Designing a minibinder against a protein adenylyltransferase

A surface that mixes hydrophobic patches with charged side chains poses a double problem. A binder has to cover the nonpolar groups, yet any charge it shields from water needs a partner in return. The target here, a protein adenylyltransferase or possibly one domain of it, presented such a surface to a three-helix minibinder of 73 residues.

Target sequence: MKKDEKIRSLKEILSHRNEIISIAKSHGADNIRIFGSFVRGEQTEDSDLDILADIDASRNLLDQVALIRELEDFLQIKIDIVEPECLHWYIKDKILHEAISL

Starting binder: DDEELREIFKEIAERKLRRLERYLKDFPKIVEEAEEIYEEFIREINEIDPSDRDRLVRVFTRFFKEFERLLKQ

All structures were computed, and every effect on binding was estimated from those models rather than measured. Each trial introduced mutations into the current lead, meaning the best binder up to that point.

Trial 1 combined R15I, F27P and F67M. Binder Arg15, on helix 1, lay against target Asp48 and Lys78, formed a salt bridge with Glu72 and hydrogen-bonded to the Ile79 backbone. Binder Phe27, in a loop, rested on target His88, Trp89 and Tyr90, while binder Phe67 had no steady partner. Following these mutations, the binder was predicted to bind far more weakly. No reliable pose emerged. Losing the aromatic ring and constraining the loop with proline may have hurt, but the mutations could not be judged separately.

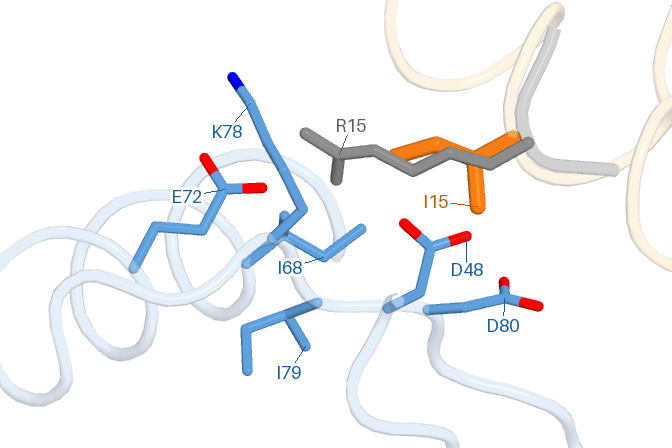
R15I is shown near target Glu72, Lys78 and Asp80, with the old side chain gray, the new one orange and target residues blue. Throughout, dashed lines are the polar contacts of just the one model drawn; the description keeps to bonds found in a majority of the models.

Trial 2 paired R15I with R19K, again in the starting design. Binder Arg19, a helical turn beyond position 15, touched target Phe35 and formed a salt bridge with Asp80. With this pair, predicted binding improved, and the variant became the current lead. Binder Ile15 fitted against target Asp48, Lys78 and Asp80, and binder Lys19 bridged to target Asp50 as well as Asp80. Binder Glu11 gained a salt bridge to target Lys78 but approached the like charge of Glu72, and binder Ile30 left target His88. Lysine may have suited the acidic cluster better, and R15I was evidently tolerable in this company.

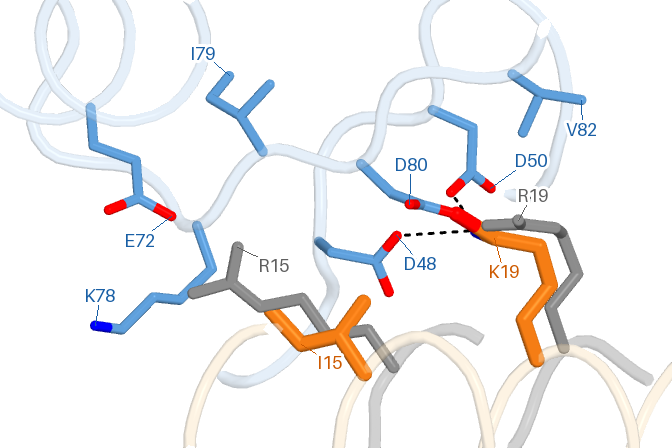
R15I and R19K are shown with target Asp48, Asp50, Lys78 and Asp80.

Trial 3 made I15V, F60D and L70V. Binder Ile15 touched target Asp48, Lys78 and Asp80. On binder helix 3, Phe60 covered target Leu61 and Val65, and Leu70 grazed target His88. Modelled against the target, the variant showed a large loss in affinity and could not be placed with confidence. A likely cause was F60D, since a carboxylate facing hydrocarbon gives up water without gaining a partner.

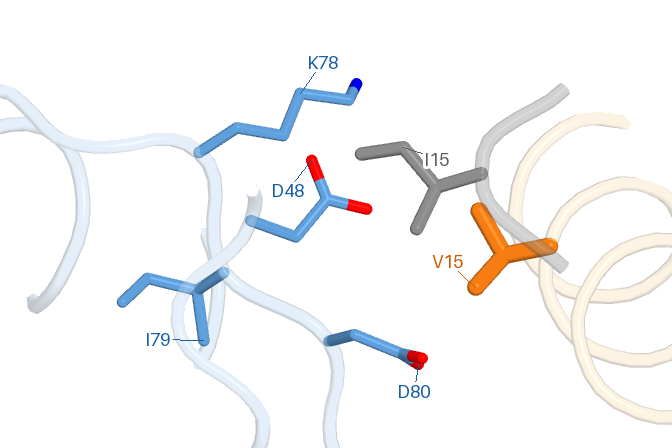
I15V is shown beside target Asp48, Lys78 and Asp80.

Trial 4 introduced K16R and L24F. Binder Lys16 formed a salt bridge with target Asp80 and a hydrogen bond to the Ile81 backbone, while Leu24 in the binder loop leaned on target His88 and Tyr90. Owing to these mutations, the predicted complex weakened greatly, leaving no dependable pose. Both kept their chemical class but added bulk, so one or both sites may have been short of room.

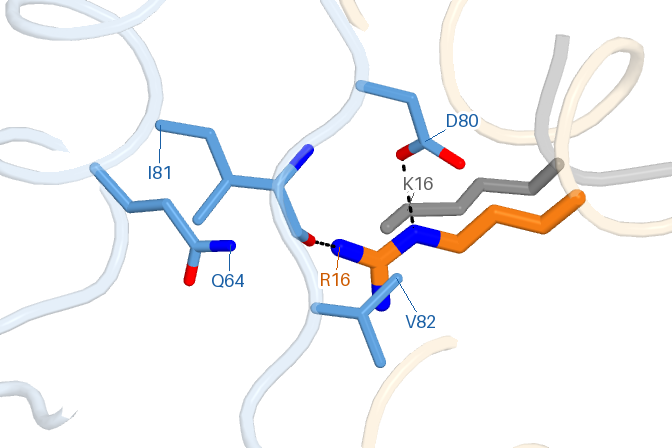
K16R is shown near target Gln64, Asp80 and Ile81.

Trial 5 tested I8L and R18K on helix 1. Binder Ile8 touched target Arg69, and binder Arg18 had no lasting contact. Following this change, the binder was predicted to bind more strongly, and it became the current lead. Binder Leu8 reached target Val65 as well as Arg69, whereas binder Lys18 remained unengaged. Leucine branches one carbon farther from the backbone than isoleucine and favors helices more, which made I8L the likelier contributor, although it was not tested alone.

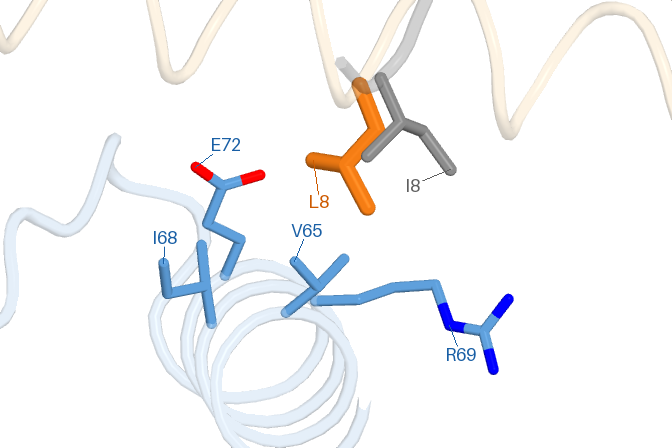
I8L is shown with target Val65, Ile68 and Arg69.

Trial 6 combined E11D and F64Y. Binder Glu11 lay against target Lys78 and near Glu72, and binder Phe64, on helix 3, touched target Leu61. As for predicted binding, it was essentially unaffected, so the current lead stayed. Binder Asp11 formed a salt bridge with target Lys78, while binder Tyr64 kept target Leu61 and added a hydrogen bond to Gln64. The new polar bonds may only have repaid the cost of displacing water.

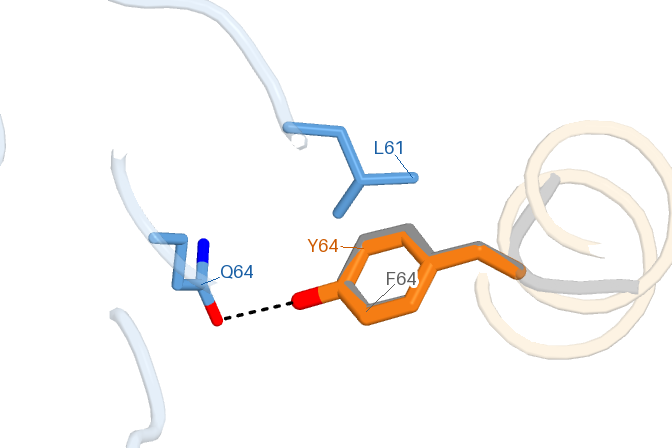
F64Y is shown beside target Leu61 and Gln64.

Trial 7 repeated E11D and F64Y and added D1S at the binder's amino terminus, where Asp1 had no steady contact. This variant, assessed against the target, gave no appreciable change in computed affinity and was not kept. Binder Asp11 and Tyr64 behaved as before, and Ser1 found no partner, consistent with a terminus that contributed little.

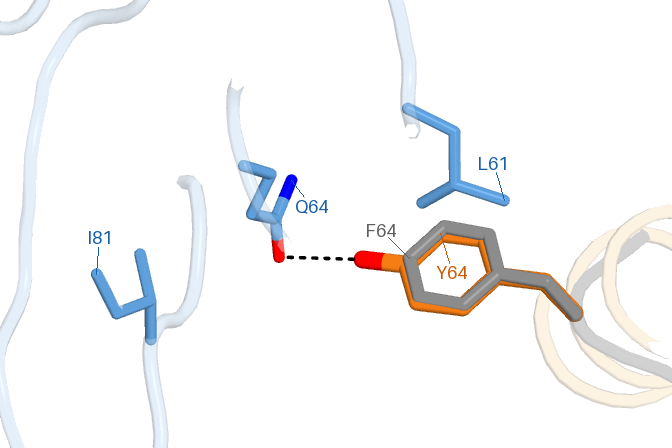
F64Y is shown with target Leu61, Gln64 and Ile81.

Trial 8 joined F64Y to E36R and R69E. Binder Phe64 touched target Leu61, while the binder's Glu36 on helix 2 and Arg69 on helix 3 made no steady target contact. Owing to this combination, the modelled complex strengthened, and all three mutations entered the current lead. Binder Tyr64 again met target Leu61 and hydrogen-bonded to Gln64, but neither reversed charge engaged the target. Because the same bond had appeared in two neutral trials, the contacts did not explain the gain. The altered charge distribution or the retention of binder Glu11 may have mattered.

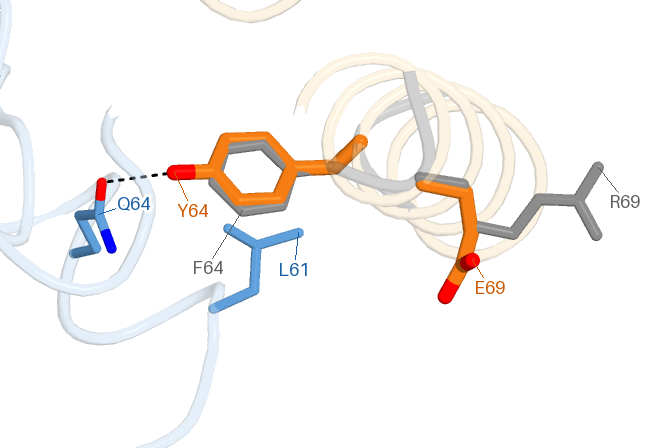
F64Y and R69E are shown with target Leu61 and Gln64.

Trial 9 made E11A and K19I. Binder Glu11 rested on target Lys78, and binder Lys19 paired with target Asp50 while lying against Asp80. Following these mutations, the binder was expected to bind far more weakly. Binder Ala11 lost contact, and Ile19 retained only the packing against target Asp80. New contacts elsewhere, including a salt bridge from binder Lys18 to target Asp48, did not compensate. Removing a positive charge from beside the target's aspartates was a plausible cause.

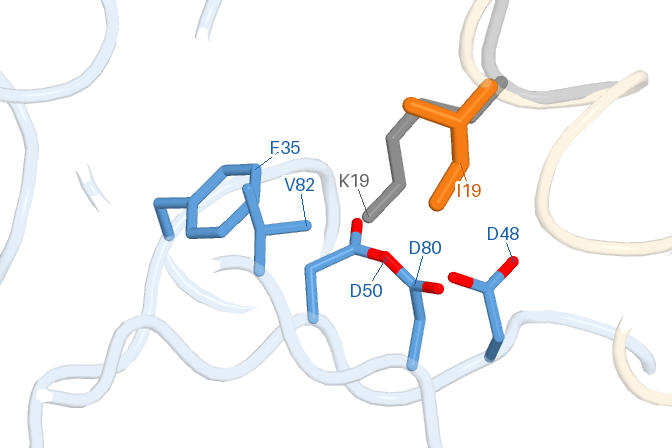
K19I is shown among target Phe35, Asp50 and Asp80.

Trial 10 introduced I15E, K16I and K19N. The binder's Ile15, Lys16 and Lys19 all touched target Asp80, with the lysines forming salt bridges to target Asp80 and Asp50, respectively. With these replacements, predicted binding suffered severely, and no trustworthy pose was found. Two positive charges had gone and a negative one had arrived opposite an acidic surface, probably turning attraction into repulsion.

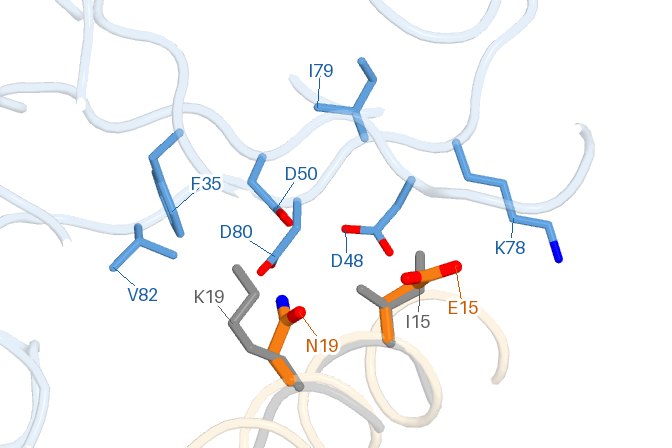
I15E and K19N, laid onto the earlier design's pose, are shown near target Asp48, Asp50 and Asp80.

Trial 11 tested E4W and F27S. Binder Glu4 only brushed target Arg69, whereas binder Phe27 lay against target His88, Trp89 and Tyr90. The variant showed a loss in predicted affinity. Binder Trp4 settled against target Arg69, but binder Ser27 had no steady contact, and binder Asp26 lost its hydrogen bond to target Tyr90. Uncovering the target's aromatic loop probably outweighed the contacts gained elsewhere.

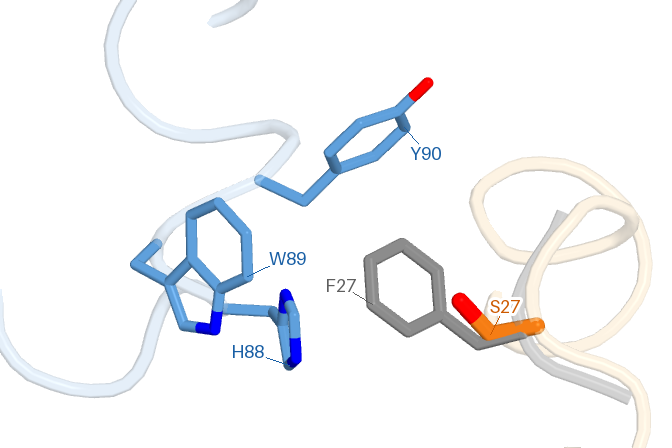
F27S is shown beside target His88, Trp89 and Tyr90.

Trial 12 combined T61W and Q73E. Binder Thr61 scarcely reached target Leu61, and the binder's terminal Gln73 made a backbone hydrogen bond to target Trp89. Owing to this pair, the computed complex weakened. Binder Trp61 pressed against target Leu61, and binder Glu73 preserved the backbone bond, so the contacts offered no explanation for the loss.

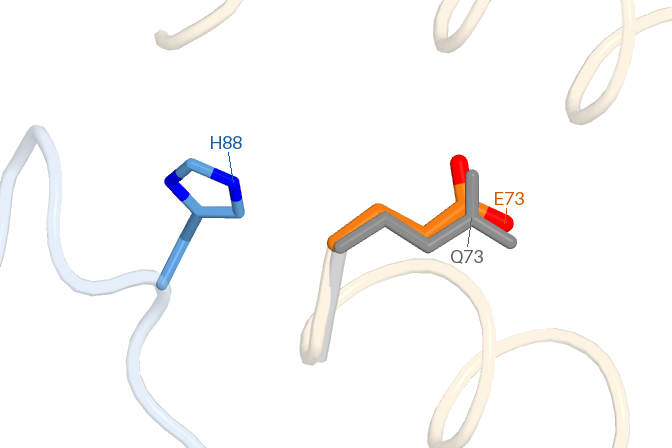
Q73E is shown near target His88.

Trial 13 made F9R and Q73R. Binder Phe9 covered target Leu62 and Val65, and binder Gln73 had its backbone bond to target Trp89. Following these mutations, the binder was predicted to bind far more weakly, and its position was uncertain. F9R was the stronger suspect, because it put a charge against a hydrophobic patch, whereas a backbone bond need not depend on the side chain.

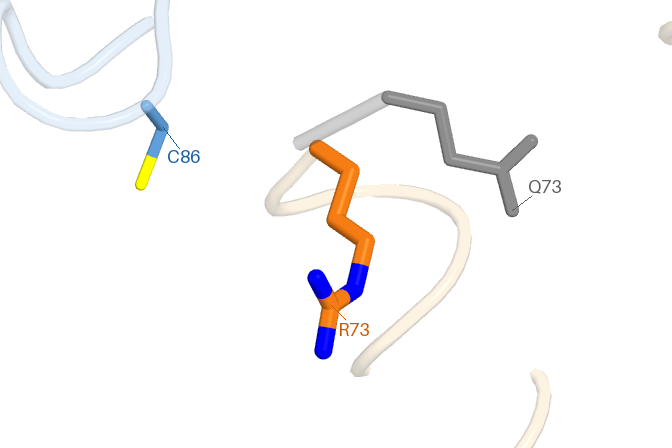
Q73R, laid onto the earlier design's pose, is shown near target Cys86.

Trial 14 introduced L8K, Y23E and Y64H. Binder Leu8 touched target Val65 and Arg69, binder Tyr23 covered target Ile91 and Ile95, and binder Tyr64 engaged target Leu61 and Gln64. In this case, modelled binding suffered greatly. Binder Lys8 traded its packing for a salt bridge with target Glu72, binder Glu23 kept only target Ile91, and binder His64 kept only target Leu61. Binder Phe60 also lost target Val65. The new ion pair apparently could not replace so much nonpolar contact.

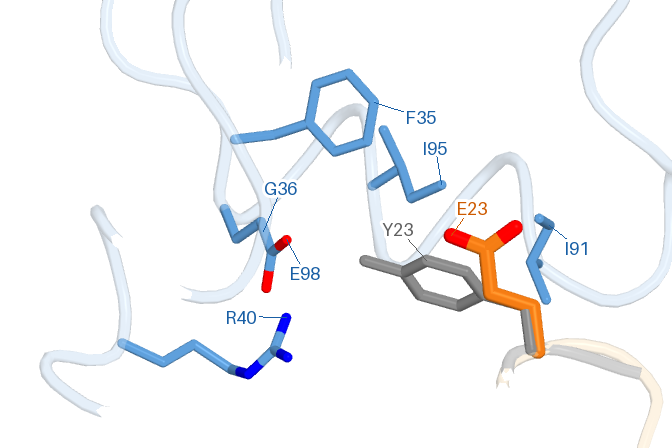
Y23E is shown with target Arg40, Ile91, Ile95 and Glu98.

Trial 15 tested L8W and L71Y. Binder Leu8 lay on target Val65 and Arg69, while binder Leu71, on helix 3, skimmed target Cys86 and His88. Set against the target, the variant gave a large loss in expected affinity. Binder Tyr71 rested on target His88, but binder Trp8 touched only target Arg69, and binder Ile15 lost target Asp48. The bulky indole may have disturbed the seating of helix 1.

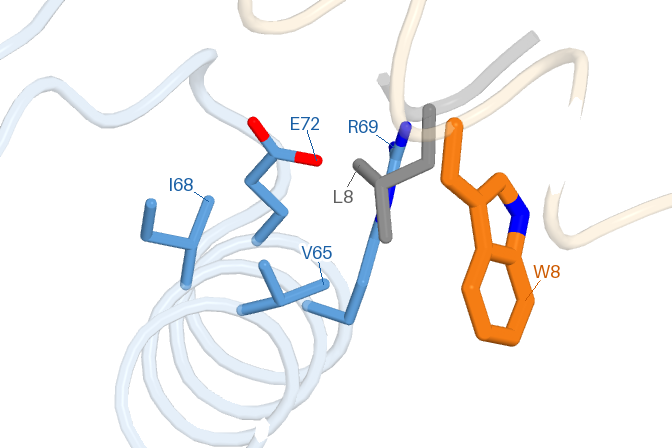
L8W is shown beside target Val65, Ile68 and Arg69.

Trial 16 combined L24Q, D26I and T61I. Binder Leu24 touched target His88 and Tyr90, binder Asp26 hydrogen-bonded to that same tyrosine, and binder Thr61 grazed target Leu61. Owing to these mutations, the predicted complex weakened sharply, with no credible pose. Exchanging polar and nonpolar character at both loop positions may have spoiled their match to the target's aromatic rings.

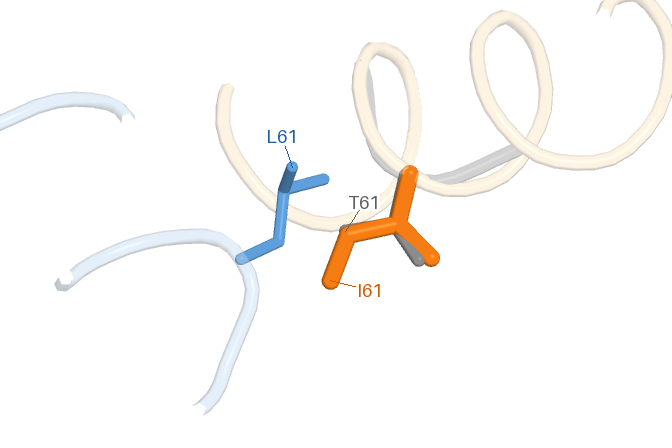
T61I, laid onto the earlier design's pose, is shown beside target Leu61.

Trial 17 made A34G and V57A. Binder Ala34, on helix 2, had no steady target contact, and binder Val57, on helix 3, touched target Leu62. Following this pair, the binder was predicted to bind about as strongly as before, and the current lead stayed. Binder Ala57 still reached target Leu62, and binder Thr61 settled onto target Leu61, suggesting that this edge could accommodate a smaller side chain.

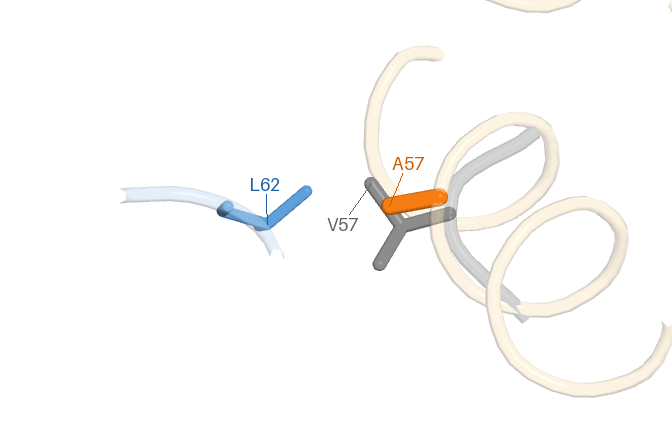
V57A is shown beside target Leu62.

The best design overall came from trial 8 and carried I8L, R15I, R18K, R19K, E36R, F64Y and R69E. Its predicted binding was far better than that of the starting design, and its interface was modelled with confidence.

Final binder: DDEELRELFKEIAEIKLKKLERYLKDFPKIVEEAERIYEEFIREINEIDPSDRDRLVRVFTRFYKEFEELLKQ

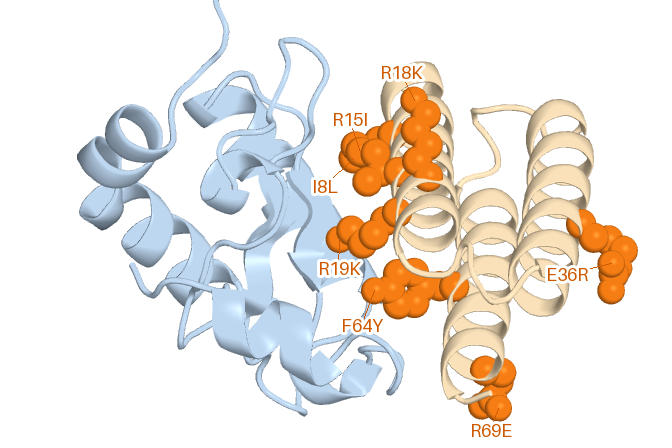
The whole final complex is shown with the target pale blue, the binder pale orange and side chains that differ from the start as orange spheres.

Since mutations always came in groups, the preferences at single positions remained inferences. Against the target helix bearing Leu61, Leu62, Val65 and Ile68, the predictions favored a hydrophobic binder face of Leu8, Phe9, Ile12 and Phe60, with tyrosine or phenylalanine at 64 and a small nonpolar residue at 57. Opposite target Asp48, Asp50 and Asp80, they favored binder Ile15 beside lysines at 16 and 19. Around target His88 to Ile95, they favored the binder's Tyr23, Leu24 and Phe27 for packing and Asp26 for hydrogen bonding. They argued against putting charges on the hydrophobic contacts, removing positive charge near the aspartates, giving up the ring at binder position 27, or adding aromatic bulk at binder positions 8, 24 and 61.